The target is a phage tail assembly protein from Cyanobacteriota: MDDSMGFAFVLPKGLVDEGGKVHREGVMRFATAKDEIIGDRHPNVFDYPDYRALVMLSRTIEQLGTLPSVTPEALENLFLVDLDYLLDLYNSINPAEAELVMLGE

The starting antibody Fv has heavy (H:) and light (L:) chains, each numbered sequentially: VH: EVQLVQSGAEVKKPGESLKISCKGSGYDFLQSILHWVRQAPGQRLEWMGSIVVGPANPAYNQKFKDRFVFSLDTSVSTAYLQISSLKAEDTAVYYCARDYALYFDYWGQGTTVTVSS VL: DIQMTQSPSSVSASVGDRVTITCSASQGIYDYLNWYQQKPGKAPKLLIYHADSLESGVPSRFSGSGSGTDFTLTISSLQPEDFATYYCQYSYFKAVTFGGGTKLEIK

Predicted structure:
């Protein structure tokens, strides 16, 4: 098994790049305060708040298949089932403050 | 080499408490998810829940939300399963297992717990 | 919420036989289905992950197939060391369910 740092994942369907190659396997790291700041300030997020999710995923996914870089633009091409899977992973390892408050009740 | 080493067998009486340890080595313990699995004598494997180590974020199977607590001591790369108010039906082998992309690739050797008067 | 129905509950077979074990999910689970082997007194051992991917070090006589709701584990030529109980498992973050198990006995 690969000993790379982070949480390994396998996408249900996979991201299809411009060349038609399918990327399924990857690694996600913990989000940091810097990631939150950059995500909040991304140009697309002001007008499209839901774009923040793609920014956060792009910053925390360290590897997805053999993509040379994981950008928000690349992730725009995710199948919805793959996006849902990645959000479930992201929220599992980076629980929201509101979610933590509910668990602490 | 990835290893999960669990604490030794326990013989207890009803009403007592115990704490099973699971020590991980050979991988980044902080960036991992551990699961607890129970197997009563002659029975199927039964998922008890999981804990995401870094944030110490547990999730329990509804059946095990009472009397069972998952905890961590990350300074020694160890996860714990605490069982309070032991009952005879808690007699089982308890396993910890590492999650890797939604499958359990490494398992602890198991901790046999016997609860009898 | 997702239930896993595994069959048969037990099977008796001879060395060299082909053995097939099935597992059905109560709803679609894509390929989030794994197979484990457990020998008496031992921890389970991963055989197949994501429905059809063979774990490193597992003999090629083991194979998995299926997607959605219906899955199979096949042993193409049974060996004496394959005497064990086999479990299927659905796994998706906070939702994990094991099948009832199949006890494989060698005649």
């Amino acid at each position: 098994m690969d000993d790379s740092m982070g949480f390994a994942f396998v996408l249900p369907k996979g991201l299809v790049d411009e060349g038609g190659k399918v990327h399924r396997e990857g690694v996600m790291r913990f989000a940091t305060a810097k990631d939150e700041i950059i995500g909040d300030r991304h140009p697309n997020v002001f007008d499209y708040p839901d774009y923040r999710a793609l920014v956060m995923l792009s910053r925390t996914i360290e590897q997805l298949g053999t993509l040379p870089s994981v950008t928000p633009e690349a992730l725009e091409n995710l199948f919805l089932v793959d996006l849902d899977y990645l959000l479930d992973l992201y929220n599992s390892i980076n629980p929201a403050e509101a979610e933590l408050v509910m668990l602490g009740e | 080499e990835v290893q999960l080493v669990q604490s030794g067998a326990e013989v207890k009486k009803p009403g007592e408490s115990l704490k099973i340890s699971c020590k991980g080595s050979g991988y980044d313990f902080l960036q991992s998810i551990l699961h607890w699995v129970r197997q009563a004598p002659g029975q199927r494997l039964e998922w008890m829940g999981s804990i995401v180590v870094g944030p110490a974020n547990p999730a329990y199977n509804q059946k095990f939300k009472d009397r069972f607590v998952f905890s961590l001591d990350t300074s020694v790369s160890t996860a714990y399963l605490q069982i309070s108010s032991l009952k005879a039906e808690d007699t089982a082998v308890y396993y910890c297992a590492r999650d890797y992309a939604l499958y359990f690739d490494y398992w602890g050797q198991g901790t046999t717990v016997t609860v009898s008067s | 919420d997702i239930q896993m129905t595994q069959s048969p509950s037990s099977v008796s077979a001879s060395v060299g036989d082909r053995v097939t074990i099935t597992c059905s999910a109560s709803q679609g689970i894509y390929d989030y289905l794994n197979w484990y082997q457990q020998k008496p007194g031992k921890a389970p051992k991963l055989l197949i992950y994501h429905a059809d991917s063979l774990e490193s070090g597992v003999p090629s006589r083991f194979s998995g197939s299926g997607s959605g709701t219906d899955f199979t584990l096949t042993i193409s030529s049974l060996q004496p060391e394959d005497f064990a109980t086999y479990y299927c498992q659905y796994s998706y973050f906070k939702a994990v369910t094991f099948g009832g198990g199949t006890k494989l006995e060698i005649k």

Every structure here is a computed model, and every binding outcome is a prediction rather than a measurement.

How would binding shift with the substitutions H:Q31N and L:A95P? H:Q31 rests against target G6, F7 and F30, while L:A95 makes no stable contact.

Prediction: It would likely weaken, so the starting design stays. H:N31 meets target M5 instead, and L:P95 remains off the interface. The shorter amide may fail to reach the two aromatic rings, though the proline could also contribute.

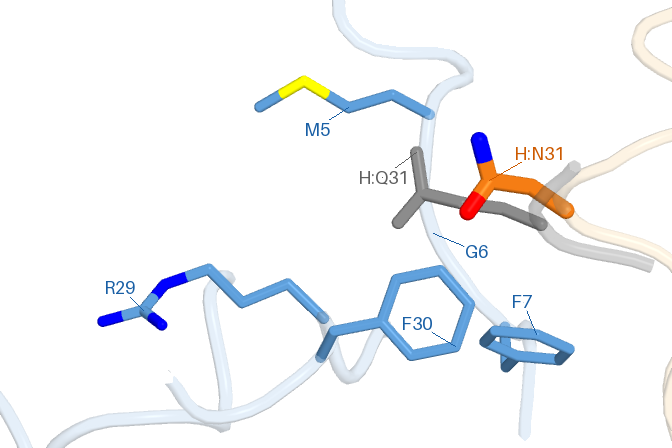
H:Q31N near target M5, G6, F7 and F30, with the old side chain gray, the new one orange and target residues blue. Only one of the repeated predictions is pictured each time, with dashes for its possible hydrogen bonds; the text goes by what most predictions agree on, which may be fewer bonds.

What is the binding outcome of H:A101G with L:Y92L? H:A101 sits against target A8 and F9. L:Y92 contacts target Y85 and hydrogen-bonds to D88.

Prediction: Impaired binding, and neither substitution is kept. Both new residues only graze the target, and the hydrogen bond disappears. A new salt bridge from L:K94 to target D88 apparently cannot make up for these losses.

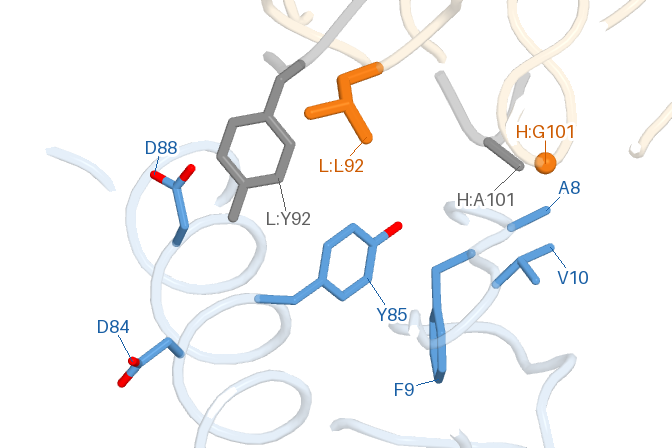
H:A101G and L:Y92L with target A8, F9, Y85 and D88.

Do H:Y103W and L:Y32W leave binding unchanged? H:Y103, in CDR-H3, has no lasting contact, and L:Y32, in CDR-L1, brushes target P12 and Y85.

Prediction: No, binding goes up, and this mutant becomes the best design so far. H:W103 reaches target V10, L:W32 settles against P12 and Y85, and L:H50 gains a hydrogen bond to target R24. The larger rings probably cover nonpolar surface that the tyrosines could scarcely reach. Both carry forward.

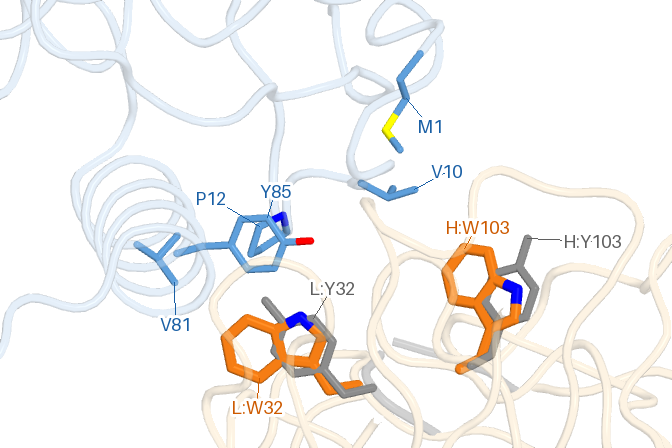
L:Y32W and H:Y103W with target V10, P12 and Y85.

Could H:G54E and H:Y100W give the binder a tighter hold? H:G54 skims target F30, and H:Y100 lies against target A8.

Prediction: No, a far looser hold than the best design so far, so both are dropped. The new residues make much the same contacts, while H:V52 loses target I93. That hardly explains so large a decline, though CDR-H2 may need glycine's backbone freedom.

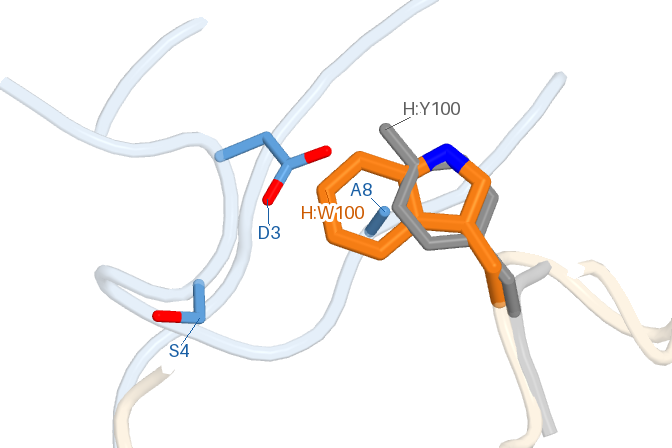
H:Y100W with target D3, S4 and A8.

What do H:G54P and L:Y30L do to the strength of the complex? H:G54 lightly touches target F30, and L:Y30 leans on target V81.

Prediction: They weaken it and are set aside. H:P54 and H:V52 now press against target F30, but contacts with target I93, P95 and V10 are lost elsewhere, and L:L30 scarcely reaches V81. A stiffened loop, a missing aromatic ring or both may be responsible.

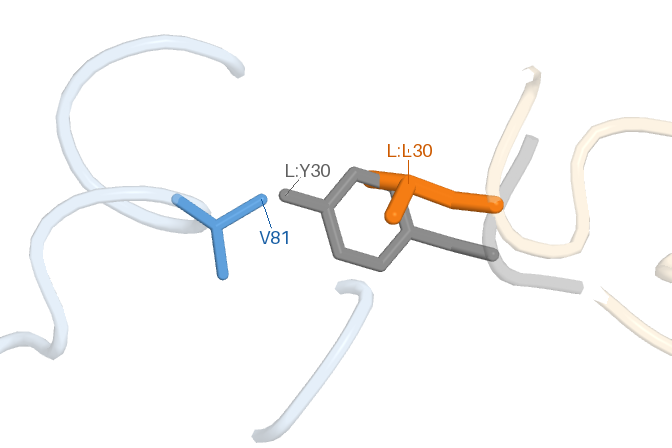
L:Y30L with target V81.

Should H:D28A and L:Y30F go into the affinity-maturation round? H:D28 grazes target M1 and M5, while L:Y30 contacts target V81.

Prediction: Optional; binding seems about the same, and the best design so far stays. H:A28 brushes target D3 and S4, L:F30 covers P12 and V81, and L:H50 loses its hydrogen bond to target R24. This suggests that the ring of L:Y30 matters more than its hydroxyl.

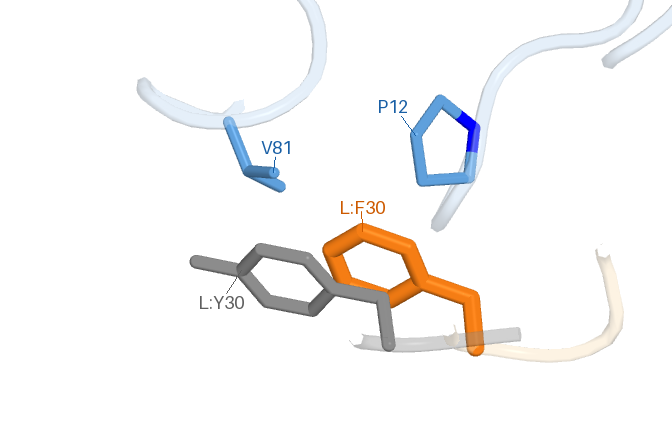
L:Y30F with target P12 and V81.

How would binding shift if the binder took on H:V52P and L:F93H? H:V52 touches target F7 and I93, and L:F93 lies along a target helix at Y85, D88 and L89.

Prediction: It would likely weaken sharply, so neither is kept. The mutant has no reliable modelled placement, leaving its contacts unknown. Proline may distort CDR-H2, and the more polar histidine may suit target Y85 and L89 poorly.

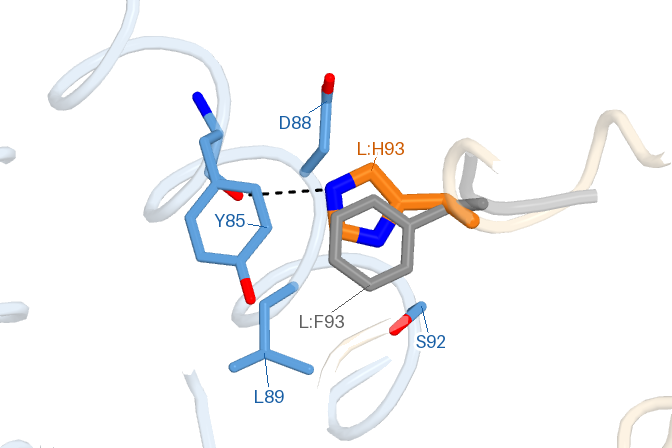
L:F93H with target Y85, D88 and L89.

How is binding best characterised after H:N57I and L:F93A? H:N57 meets target P95, while L:F93 spans target Y85, D88 and L89.

Prediction: Severely impaired, and the pair is discarded. H:I57 adds target L100 and L103, and L:K94 meets target S92, but L:A93 retains only a faint touch on D88. Removing the ring from the helix probably outweighs the added contacts.

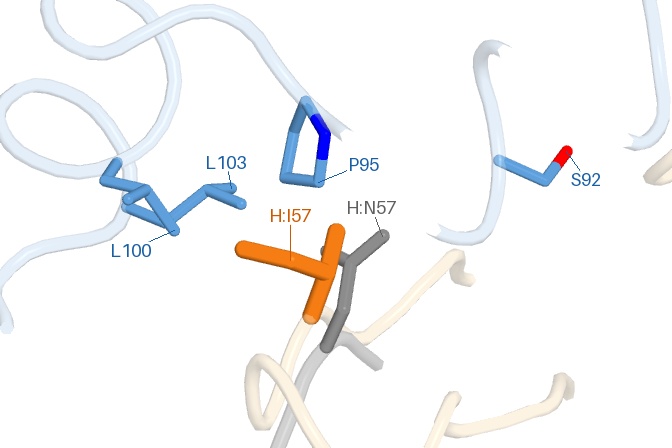
H:N57I with target P95, L100 and L103.

Do H:I33Y and H:L102P leave binding as it was? H:I33 sits against target F7, and H:L102 against target Y85.

Prediction: No, binding falls steeply, and neither carries forward. The modelled complex is too uncertain to read contacts from. Tyrosine might crowd target F7, or proline might bend CDR-H3 while removing leucine's nonpolar contact.

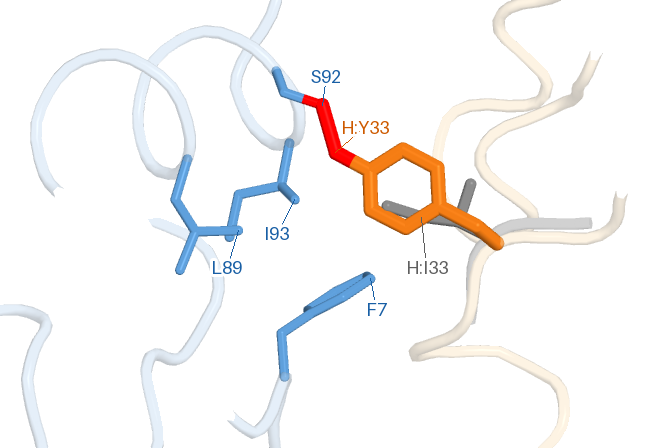
H:I33Y with target F7, L89 and I93.

Could H:D28A with L:F93R tighten the binder's hold? H:D28 only skims target M1 and M5, whereas L:F93 rests on target Y85, D88 and L89.

Prediction: No, the hold is much looser, and the mutant is dropped. H:A28 grazes target S4. L:R93 forms a salt bridge with target D84 and still meets D88, but gives up Y85 and L89, while L:Y92 loses its packing against D88. Since H:D28A is tolerated in an earlier mutant, the likelier cause is trading a hydrophobic ring for a charge.

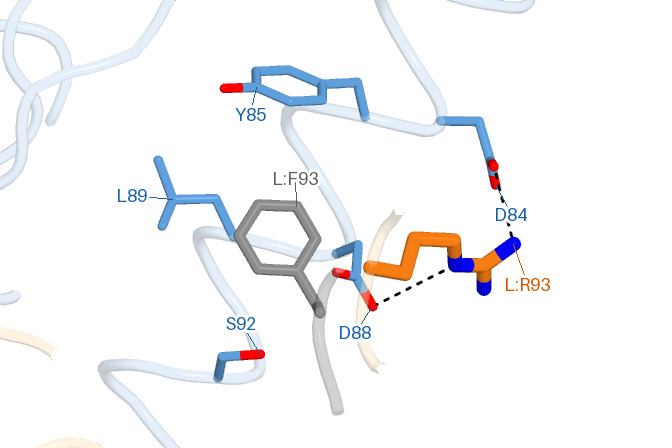
L:F93R with target D84, Y85, D88 and L89.

What do L:Y92G and L:K94P do to the strength of the complex? L:Y92 lies against target D88 and hydrogen-bonds to it, and L:K94 brushes target S92.

Prediction: They weaken it greatly and are not kept. No dependable binding arrangement emerges to show why. Glycine cannot supply tyrosine's ring or hydroxyl, and either substitution could reshape CDR-L3 around L:F93.

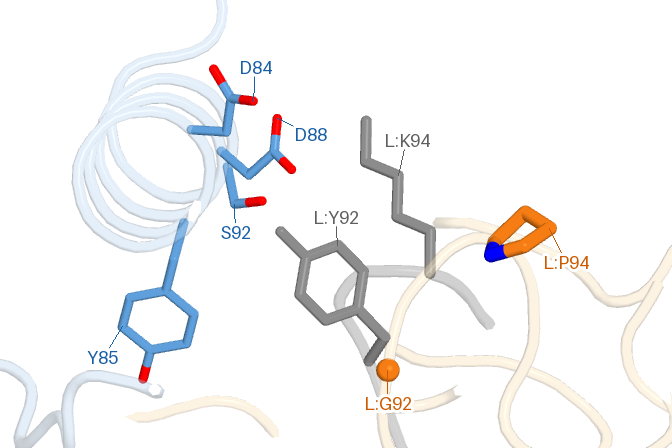
L:Y92G and L:K94P, laid onto the earlier design's pose, with target Y85, D88 and S92.

Should H:P55L and L:S53K go into the affinity-maturation round? H:P55, in CDR-H2, contacts target F30 and P95, while L:S53, in CDR-L2, has no steady partner.

Prediction: Yes; they seem to boost binding, and both join the tryptophans in the best design so far. H:L55 keeps target F30 and P95 and adds I93. The binder shifts, costing H:V52 its contact with I93 and L:H50 its hydrogen bond to target R24. Leucine plausibly fills this hydrophobic patch better. L:K53 makes no stable contact, but its contribution cannot be separated out.

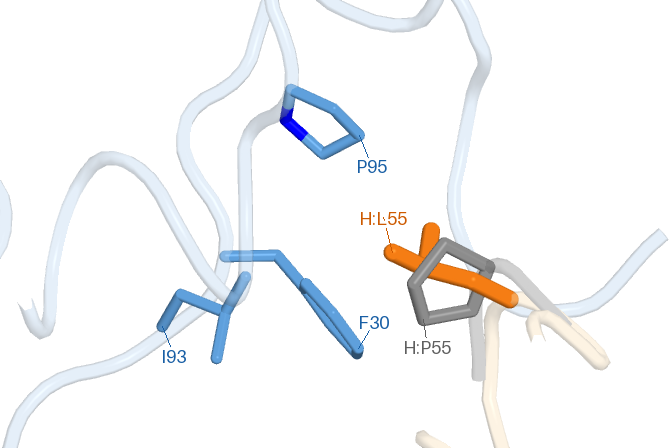
H:P55L with target F30, I93 and P95.

How would binding respond to H:G54R and H:L102I? H:G54 sits at the edge of target F30, and H:L102 presses on target Y85.

Prediction: It would probably become far weaker, so both are left out. H:R54 lies against F30 and the light chain gains contacts with target R24 and Y85, but H:I102 only brushes Y85. H:Q31 and H:V52 lose target F7, and H:A101 loses V10. Arginine's bulk or isoleucine's branching near the backbone may ease the heavy chain off this target strand.

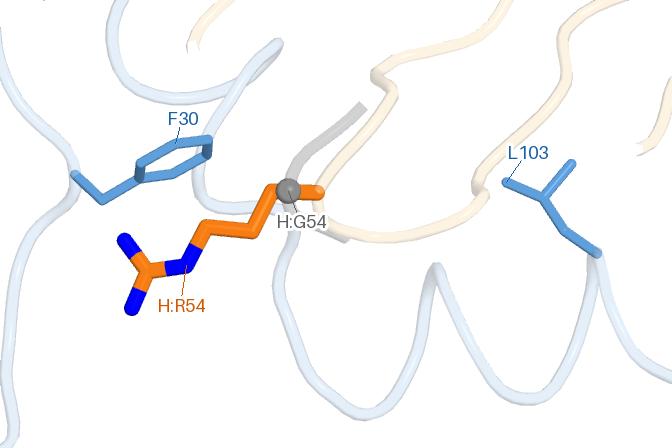
H:G54R with target F30 and L103.

What binding outcome follows from H:L30I and H:Q31F? H:L30 grazes target F30, and H:Q31 covers target G6, F7 and F30.

Prediction: Essentially unchanged binding, so the best design so far stands. H:I30 lightly touches target F7 and F30, while H:F31 keeps glutamine's partners and adds target M5. Set beside the shorter asparagine, this suggests that reach matters more than polarity at H:31.

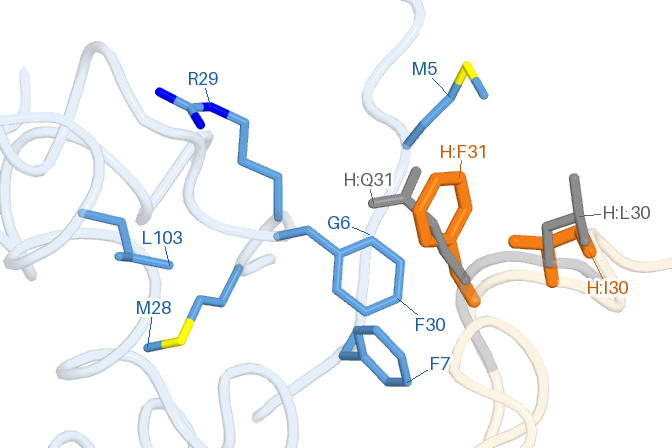
H:Q31F and H:L30I with target M5, G6, F7 and F30.

Do H:S32N and H:R98Y leave binding unchanged? H:S32 just reaches target F7, and H:R98 has no consistent target contact.

Prediction: No, binding goes down, and neither is kept. H:N32 still skims F7 and H:Y98 stays off the interface, so the contacts offer no explanation. The original residues may help support the heavy-chain loops.

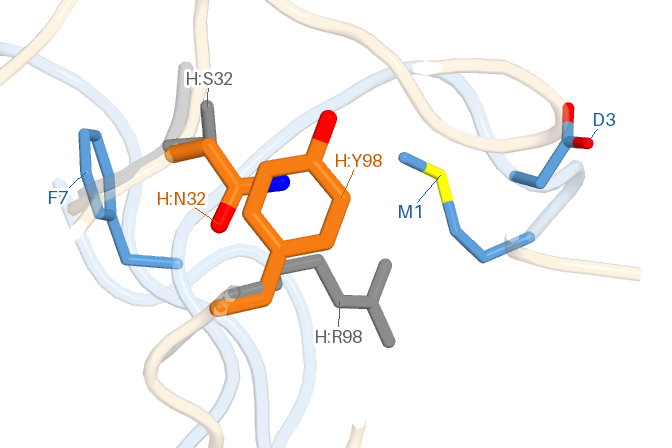
H:R98Y and H:S32N with target M1, D3 and F7.

Which design comes out best overall?

The one carrying H:P55L, H:Y103W, L:Y32W and L:S53K, which has a confidently modelled interface and is predicted to bind far better than the start: VH: EVQLVQSGAEVKKPGESLKISCKGSGYDFLQSILHWVRQAPGQRLEWMGSIVVGLANPAYNQKFKDRFVFSLDTSVSTAYLQISSLKAEDTAVYYCARDYALWFDYWGQGTTVTVSS VL: DIQMTQSPSSVSASVGDRVTITCSASQGIYDWLNWYQQKPGKAPKLLIYHADKLESGVPSRFSGSGSGTDFTLTISSLQPEDFATYYCQYSYFKAVTFGGGTKLEIK

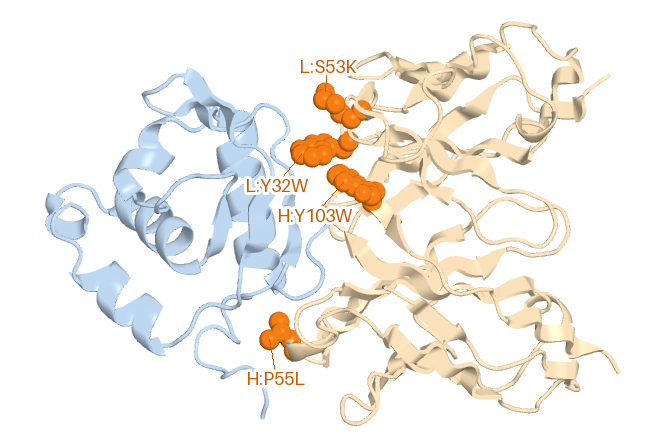
The whole final complex, with the target pale blue, the binder pale orange and side chains that differ from the start as orange spheres.

What does this target want from a binder?

The predictions favor broad nonpolar coverage. On the target's helical face, that means aromatic rings: L:F93 against Y85, D88 and L89, L:Y92 hydrogen-bonding to D88, and tyrosine or phenylalanine at L:30 against V81. Nearby, H:L102 meets target Y85, and the large rings of L:W32 and H:W103 cover target Y85, P12 and V10, alongside L:H50.

Along the target strand from F7 to V10, the models favor keeping H:I33, H:V52, H:Y100 and the small H:A101, whose backbone hydrogen-bonds to that of target A8. H:31 appears to need enough length to reach target F7 and F30, and leucine at H:55 suits target F30, I93 and P95.

The predictions disfavor removing the CDR-L3 aromatics, replacing H:G54, and putting new prolines into the binding loops, and new salt bridges do not appear to repay lost packing. Because the substitutions come in pairs, each single-position preference remains an inference.